# Designing a minibinder against a Sphingomonadaceae plasmid mobilization protein

The target was a plasmid mobilization protein from Sphingomonadaceae.

Target sequence: MARSPNKSIASSLQTLTVGARMTLDEVEKIDAAARAAHLDRSAYIRRVLKGRAIRFYPMEMLLAEAVALFSTMRISVELGRTEGLADAFDRLDALLDRMCVLSMEEPRP

Starting minibinder: DSVDEIDLGDLRIRIEESPDGTLIRFTSRNGDGPPWVLTIILDKDGNRAYIDDYSGDDPEDFIAEIPELLKVFMRELREEVA

A model of the two together, with the target as the first chain:
């Protein structure tokens, strides 16, 4: 329960493993959340424990971002405003490519 | 509150801004069957998106097709600027 502070020479290595007992259902949910964020399990747990907001990068998030950007670009073109449009095309291309790759590489049954 | 609607033929996209965030609704024709409807909500901070509603058998297949459709219309949009 109480654990000695890291006073050993090994403390200069600066890492410790922290464990917790979890149910299978809890682990499955963590793995699903990690997968949605494109993180392995350990990276996901570490980010949550550090208290930072974690952006999920599920397919749904990428789709919403792509649609919003596409809508803005349509309006800019309709208004004849071309400032920043080349950068917007590059961003949208990258979003759509990520979605297409994800769909082909890891389709769920 | 604002509303935008993008008609891509067999796919329609409705975008509604609201105090709770952005609602994006996709409607696609499904041959002779009822149309597929997918609703995604992006929270107002832009940090999370989730499916609010889906009226088809296989949302993963539907979601996977939308990026390719958007690529086609993005190419057309790029040509309008050129």
């Amino acid at each position: 329960m109480a654990r000695s502070p890291n006073k050993s020479i090994a403390s200069s290595l600066q890492t410790l493993t922290v464990g917790a007992r979890m149910t299978l259902d809890e682990v499955e949910k963590i793995d699903a959340a990690a997968r949605a964020a494109h993180l392995d399990r350990s990276a996901y747990i570490r980010r949550v424990l550090k208290g930072r907001a974690i952006r999920f990068y599920p397919m749904e998030m990428l789709l919403a971002e792509a649609v919003a950007l596409f809508s803005t670009m349509r309006i800019s073109v309709e208004l004849g405003r071309t400032e920043g449009l080349a950068d917007a095309f590059d961003r949208l291309d990258a979003l759509l490519d990520r979605m297409c790759v994800l769909s082909m590489e890891e389709p769920r049954p | 509150d604002s509303v935008d609607e993008i008609d891509l033929g067999d796919l329609r996209i409705r975008i509604e801004e609201s105090p709770d965030g952005t609602l994006i609704r996709f409607t696609s024709r499904n041959g002779d069957g009822p149309p597929w409807v997918l609703t995604i909500i992006l929270d107002k901070d832009g940090n999370r998106a989730y499916i609010d509603d889906y009226s088809g058998d296989d949302p993963e297949d539907f979601i996977a097709e939308i990026p390719e459709l958007l690529k086609v219309f993005m190419r057309e949009l790029r040509e309008e600027v050129a």

Every structure and every effect on binding described here was predicted by computer, not measured.

## The binder's helix and strands

Round 1 combined I15V, P67Y, K71I and R78K, which together had a roughly neutral influence on predicted binding. In the binder's helix, Tyr67 kept proline's contact with target Met99, packed against target Leu96 and hydrogen-bonded to its backbone. However, Ile71 gave up lysine's salt bridge to target Asp97, and the shorter Val15, in the second strand, only grazed target Val67. Lys78 preserved the salt bridge to target Asp93. Gains and losses may have cancelled, and the starting design remained the current lead.

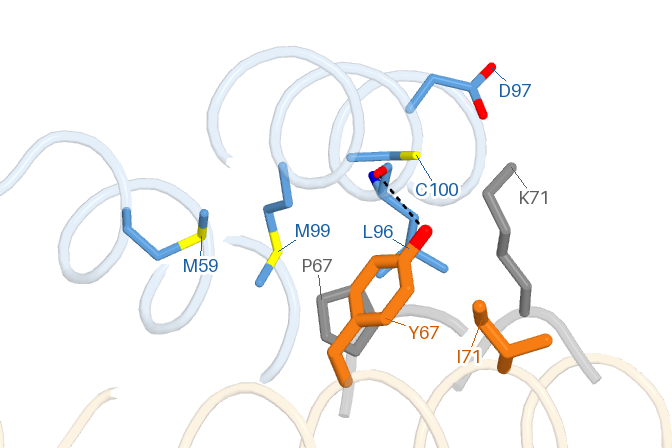
P67Y and K71I near target Leu96, Asp97 and Met99, with old side chains in gray, new ones in orange and target residues in blue. In every panel, a dashed line is a polar contact in that particular model; the description keeps to bonds found in a majority of the models.

Round 2 tested I6F in the binder's first strand. The model suggested that this variant might well bind more tightly than the current lead. Phe6 met the same target residues as isoleucine had: Phe70, Ser71 and Arg74. Binder Leu8 also settled against target Phe70, although binder Ile24 left target Val67. A flat aromatic ring plausibly covered this patch better than a branched aliphatic chain. I6F was carried forward.

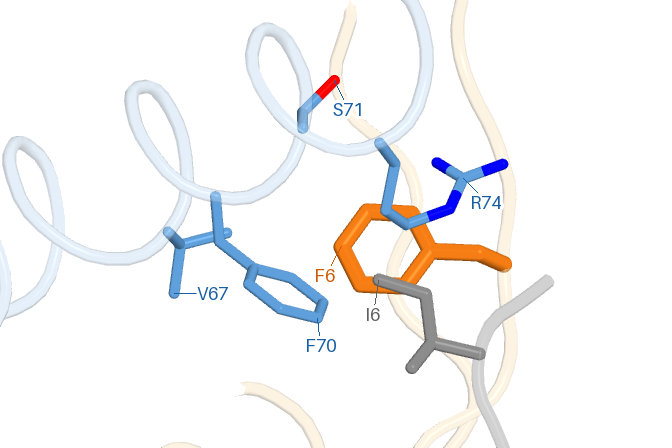
I6F beside target Val67, Phe70, Ser71 and Arg74.

Round 3 introduced F6Q, R48P, I63N and L70V, and predicted affinity fell sharply. The model could not place the variant reliably, so only the old contacts offered clues. Besides the ring at position 6, the mutations removed binder Ile63, which had rested on target Met59, Glu60 and Leu63, and shortened binder Leu70, which had touched target Phe70 and Leu96. Loop residue Arg48 had lain against target Phe56. Losing so much nonpolar surface probably hurt, but no single mutation could be blamed, and the set was discarded.

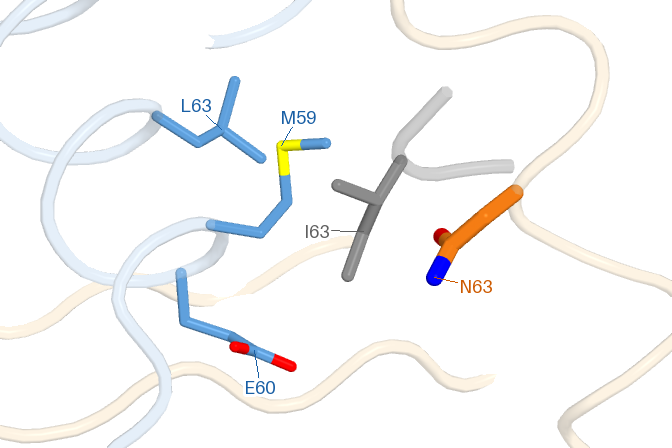
I63N, laid onto the earlier design's pose, near target Met59, Glu60 and Leu63.

In round 4, the model indicated that A49E, Y50I, Y54V and I63L together likely diminished binding. The binder shifted, and its Leu63 retained only target Glu60 among isoleucine's partners. In the fifth strand, Ala49 had packed against target Glu60 and Met61, whereas Glu49 made no stable contact, perhaps because its charge was unwelcome near another glutamate. Binder Ile50 reached target Glu60, but binder Ile51 lost it, and position 54 had no steady partner before or after. The current lead was kept.

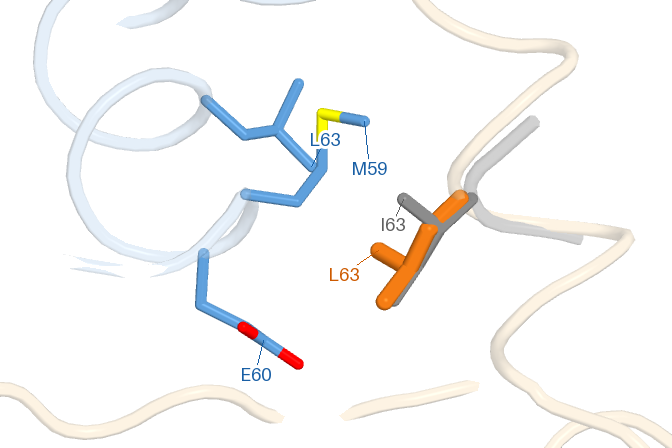
I63L near target Met59, Glu60 and Leu63, with the old binder laid onto the new pose.

## Along the binder's helix

Round 5 tried F73Y, which was computed to have little influence on binding. Binder Phe73 had only brushed target Phe70, and tyrosine packed against it more fully. The position apparently tolerated a hydroxyl group without profiting from it, and the mutation was not adopted.

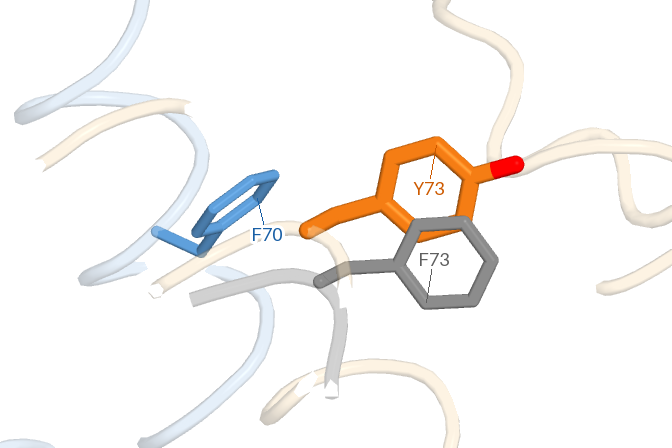
F73Y beside target Phe70.

Round 6 made L77F, a variant that the model suggested might well bind less tightly than the current lead. Binder Leu77 sat among target Phe70, Met73, Arg74, Val77 and Phe89, and phenylalanine touched the same residues. Elsewhere, binder Asp4 reached target Ile75, while binder Leu8 came away from target Phe70. Leucine probably filled this largely hydrophobic pocket already, leaving a rigid ring to crowd its neighbors. Leu77 stayed.

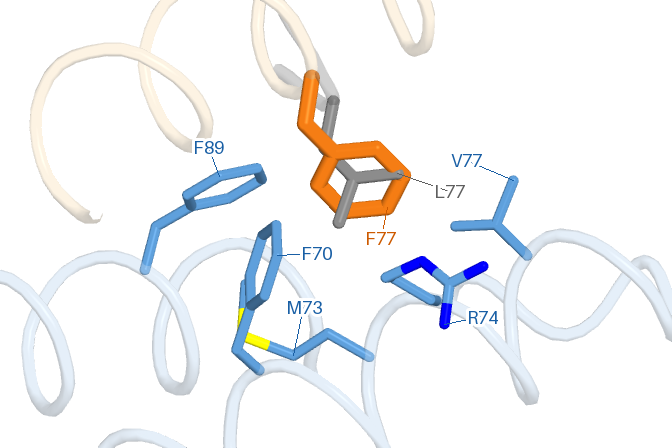
L77F among target Phe70, Met73, Arg74, Val77 and Phe89.

Round 7 introduced E68D, and predicted affinity held. Binder Glu68 had only skimmed target Cys100, and the shorter aspartate had no steady partner. So marginal a contact seemed to matter little, and the current lead was unchanged.

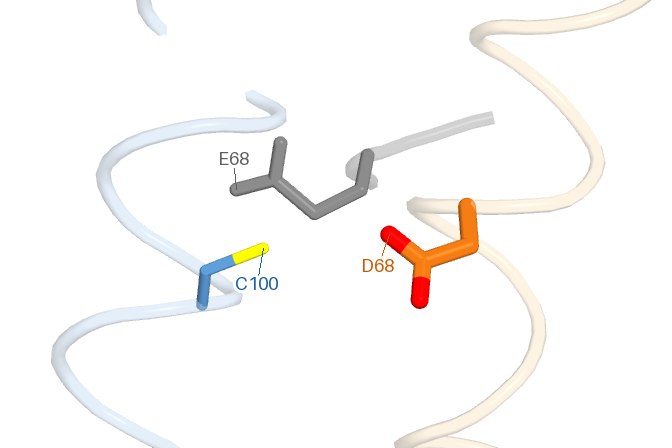
E68D near target Cys100.

## The sheet and the helix beside it

In round 8, the model indicated that A49L with R78Q likely enhanced binding. The mutated residues' own contacts did not explain this: binder Leu49 lost alanine's contacts with target Glu60 and Met61, and binder Gln78 stayed on target Phe89 but lost the salt bridge to Asp93. The sheet's contacts did rearrange. Binder Ile15, Ile24 and Leu42 gained target Ala68, Val67 and Ala64, respectively, while binder Ile13, Ile40 and Arg48 each lost a partner. The benefit may therefore have been indirect, and neither mutation could be credited alone. Both entered the current lead.

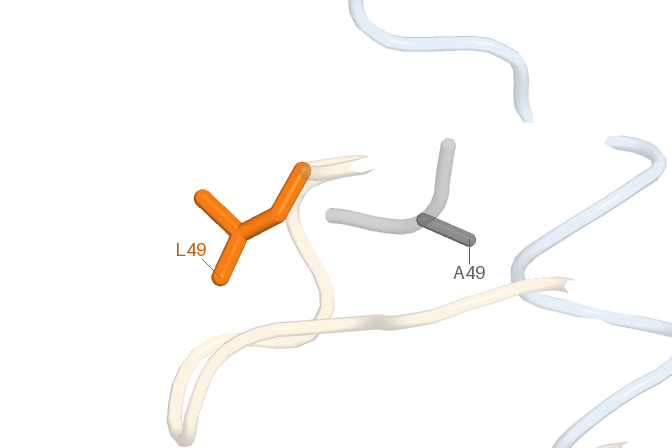
A49L, with the old binder laid onto the new pose and no target residue close enough to be drawn.

Round 9 tested F6W, which strongly disfavored binding in the prediction. Binder Trp6 kept phenylalanine's partners and also reached target Val67. Yet binder Leu8 lost target Phe70, binder Ile15 lost target Ala68, and binder Ile63 lost target Met59. The larger indole probably disturbed the surrounding packing, suggesting that the site suited an aromatic ring only of modest size. Phe6 was retained.

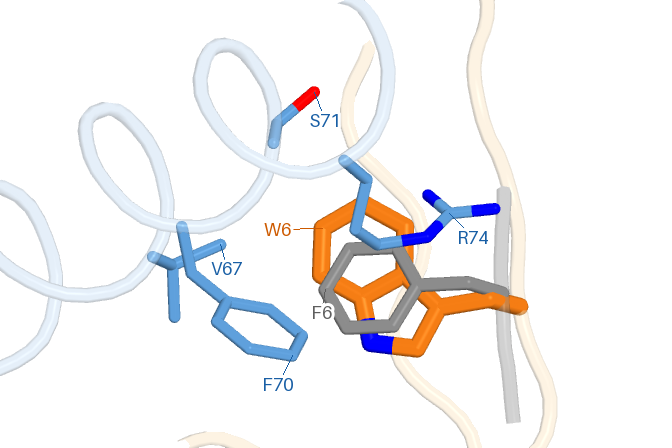
F6W beside target Val67, Phe70, Ser71 and Arg74.

Round 10 paired P67D with M74L, giving a variant expected to bind far less tightly than the current lead. Binder Asp67 placed a carboxylate against the nonpolar side chains of target Leu96 and Met99, a plausible penalty where uncharged proline and tyrosine had been accommodated. Binder Leu74 kept methionine's partners, target Phe89, Leu92 and Asp93, though a branched chain may have fitted them less well. The sheet also lost the contacts gained in round 8. The two effects could not be separated, and both mutations were dropped.

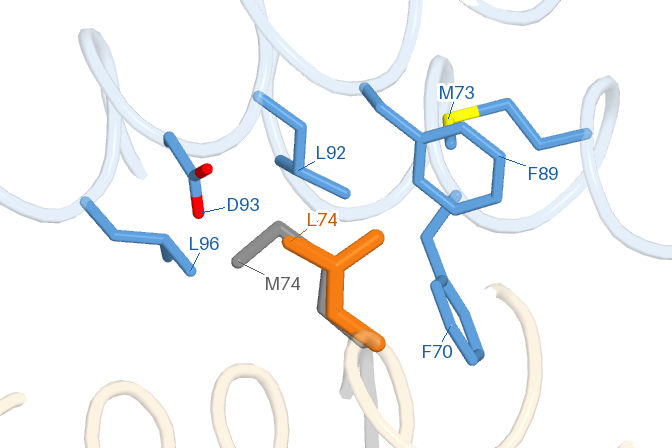
M74L near target Phe89, Leu92, Asp93 and Leu96.

Round 11 made F26W in the binder's third strand, and predicted affinity dropped steeply. Phe26 had packed against target Leu63. Tryptophan touched both Leu63 and Val67 of the target, while binder Ile15 lost its own contact with that valine. As at position 6, extra bulk seemed to come at a neighbor's expense, and the mutation was rejected.

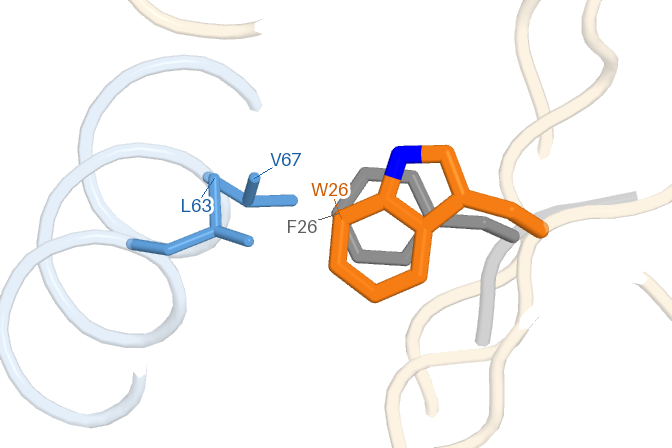
F26W beside target Leu63 and Val67.

## The helix, the loops and their surroundings

In round 12, the model indicated that I51V with K71R likely had little effect on binding. Binder Arg71 kept lysine's contacts with target Leu96 and Asp97 and added a salt bridge to Asp93. In the fifth strand, the shorter Val51 no longer reached target Glu60. The lost packing may have offset the new charge pair, and the current lead stood.

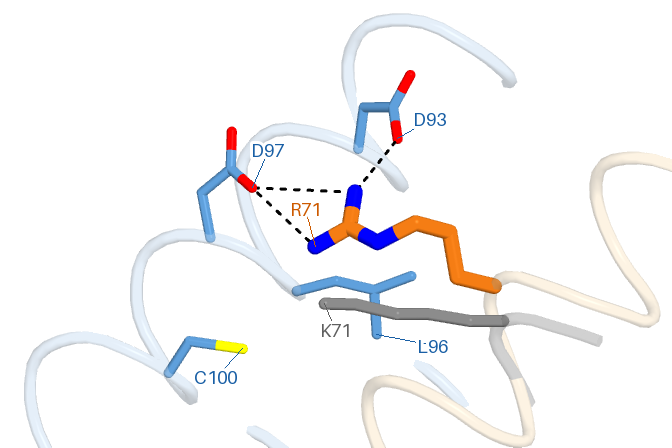
K71R near target Asp93, Leu96 and Asp97.

Round 13 combined F6N, R48M, Y54W and L77F, which together heavily disfavored predicted binding. No trustworthy complex emerged. The set removed the binder's ring at position 6, ended the salt bridge then linking binder Arg48 to target Glu60, and repeated L77F, which had been unfavorable alone. Binder Tyr54 had no steady contact to lose. Several causes were therefore plausible, and nothing was kept.

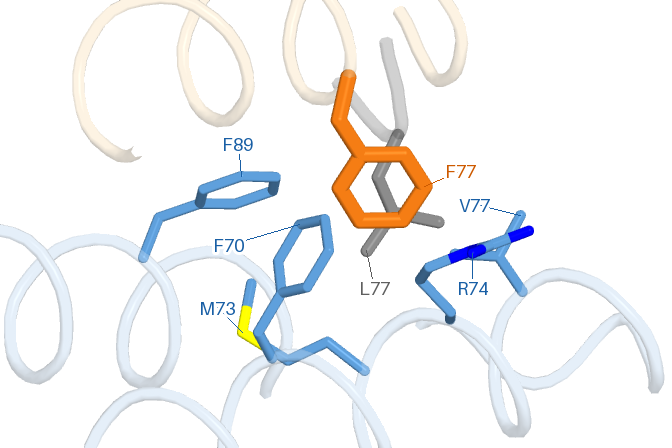
L77F with target Phe70, Met73, Arg74, Val77 and Phe89.

Round 14 introduced P59R, K71R, M74K and Q78R, and the model suggested that this variant might well bind more tightly than the current lead. All of these placed basic side chains on the binder's helix. Lys74 still packed against target Phe89 and Leu92, as methionine had, while its charged tip paired with target Asp93. The restored Arg78 bridged to the same aspartate, and Arg71 kept the bridge to target Asp97. Where Pro59 had lacked a steady partner, Arg59 paired with target Glu60, despite lying near the like-charged target Arg55.

Better charge matching was a reasonable explanation, but the binder also shifted and its sheet contacts changed, so no individual mutation could take the credit. The whole set was carried forward.

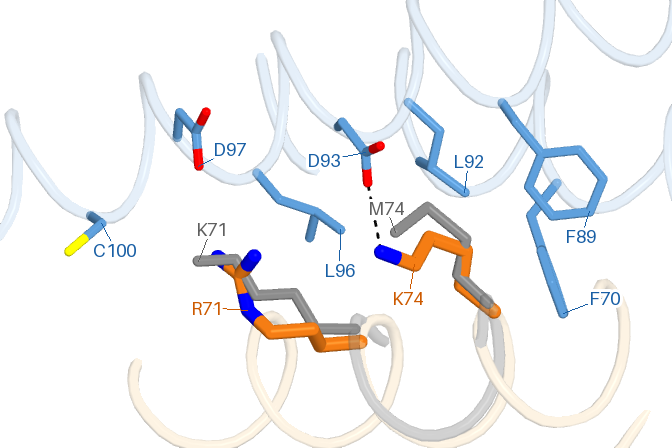
M74K and K71R near target Phe89, Leu92, Asp93, Leu96 and Asp97.

Round 15 paired I13M with I63F, and predicted affinity decreased greatly. Met13, in the binder's second strand, kept isoleucine's contact with target Val67. Binder Phe63 reached beyond target Glu60 to Met59, Leu63 and Met99. However, the binder moved, its Asp4 and Phe6 lost target Ser71, and its Leu8 lost target Phe70. The added bulk may have levered the first strand out of place, although neither mutation was tested alone. The current lead was retained.

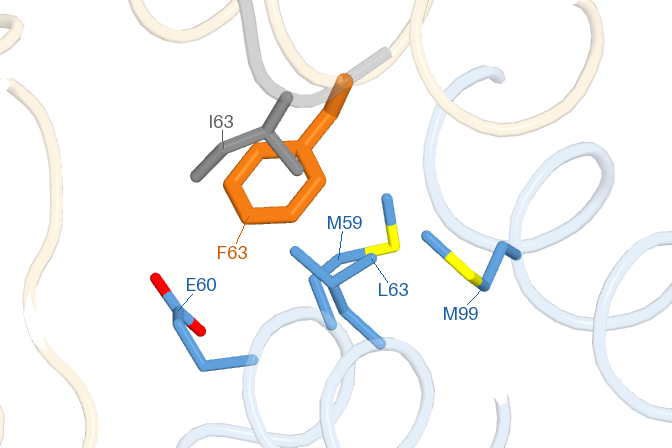
I63F near target Met59, Glu60, Leu63 and Met99, with the old binder laid onto the new pose.

In round 16, the model indicated that R48M, D52K, E60D and E80L together likely diminished binding severely. Binder Met48 still packed against target Tyr57 and Met61, but could not replace arginine's hydrogen bonds to the backbone of target Arg55 and Phe56. Binder Asp60, shorter than glutamate, lost the salt bridge to target Arg108. Binder Lys52 had no steady partner, and its neighbor Asp53 lost a hydrogen bond to target Tyr57. These polar losses probably outweighed the packing that binder Leu80 gained on target Val77, and the set was discarded.

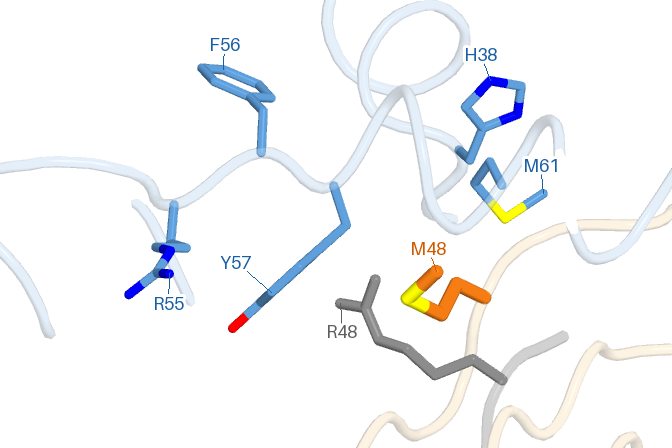
R48M near target Arg55, Phe56, Tyr57 and Met61.

## The assembled interface

The best design overall came from round 14 and was predicted to bind far better than the start, with a confidently modelled interface. It carried I6F, A49L, P59R, K71R and M74K, with position 78 back at its original arginine.

Final minibinder: DSVDEFDLGDLRIRIEESPDGTLIRFTSRNGDGPPWVLTIILDKDGNRLYIDDYSGDDREDFIAEIPELLRVFKRELREEVA

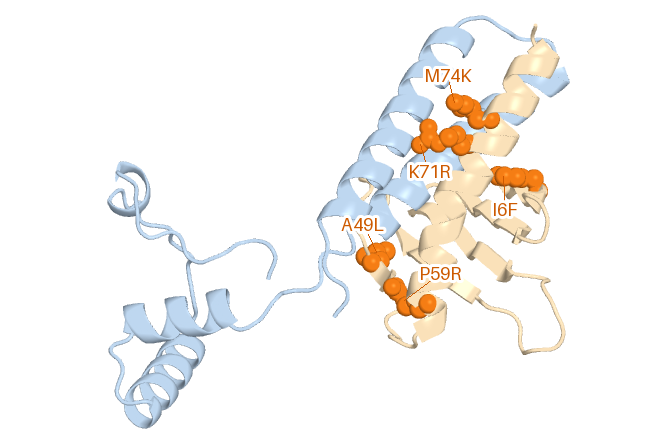
The whole final complex, with the target in pale blue, the binder in pale orange and side chains that differ from the start as orange spheres.

The predictions favored a closely fitted hydrophobic core over the target's helical surface. Binder Phe6, Leu8, Leu70 and Phe73 gathered around target Phe70, binder Leu77 filled the pocket between that residue and target Phe89, and binder Ile13, Ile15, Ile24 and Phe26 covered target Val67. Phenylalanine at position 6 had the clearest support, having improved predicted binding on its own.

Around this core, the predictions favored long, complementary charged side chains, though the evidence came from combined mutations. Binder Arg71, Lys74 and Arg78 faced target Asp93 and Asp97, although position 78 also accepted glutamine. Binder Arg59 paired with target Glu60, binder Glu60 with target Arg108, and binder Asp4 with target Arg74, while binder Arg48 and Asp53 held the target's Arg55–Tyr57 loop.

The clearest thing to avoid was excess bulk: tryptophan at binder position 6 or 26, or phenylalanine at 77. More tentatively, the predictions argued against polar residues at 6, an acid at 67, and replacing Arg48 or Ile63. A larger side chain that touched more of this target often did so while its neighbors lost their hold.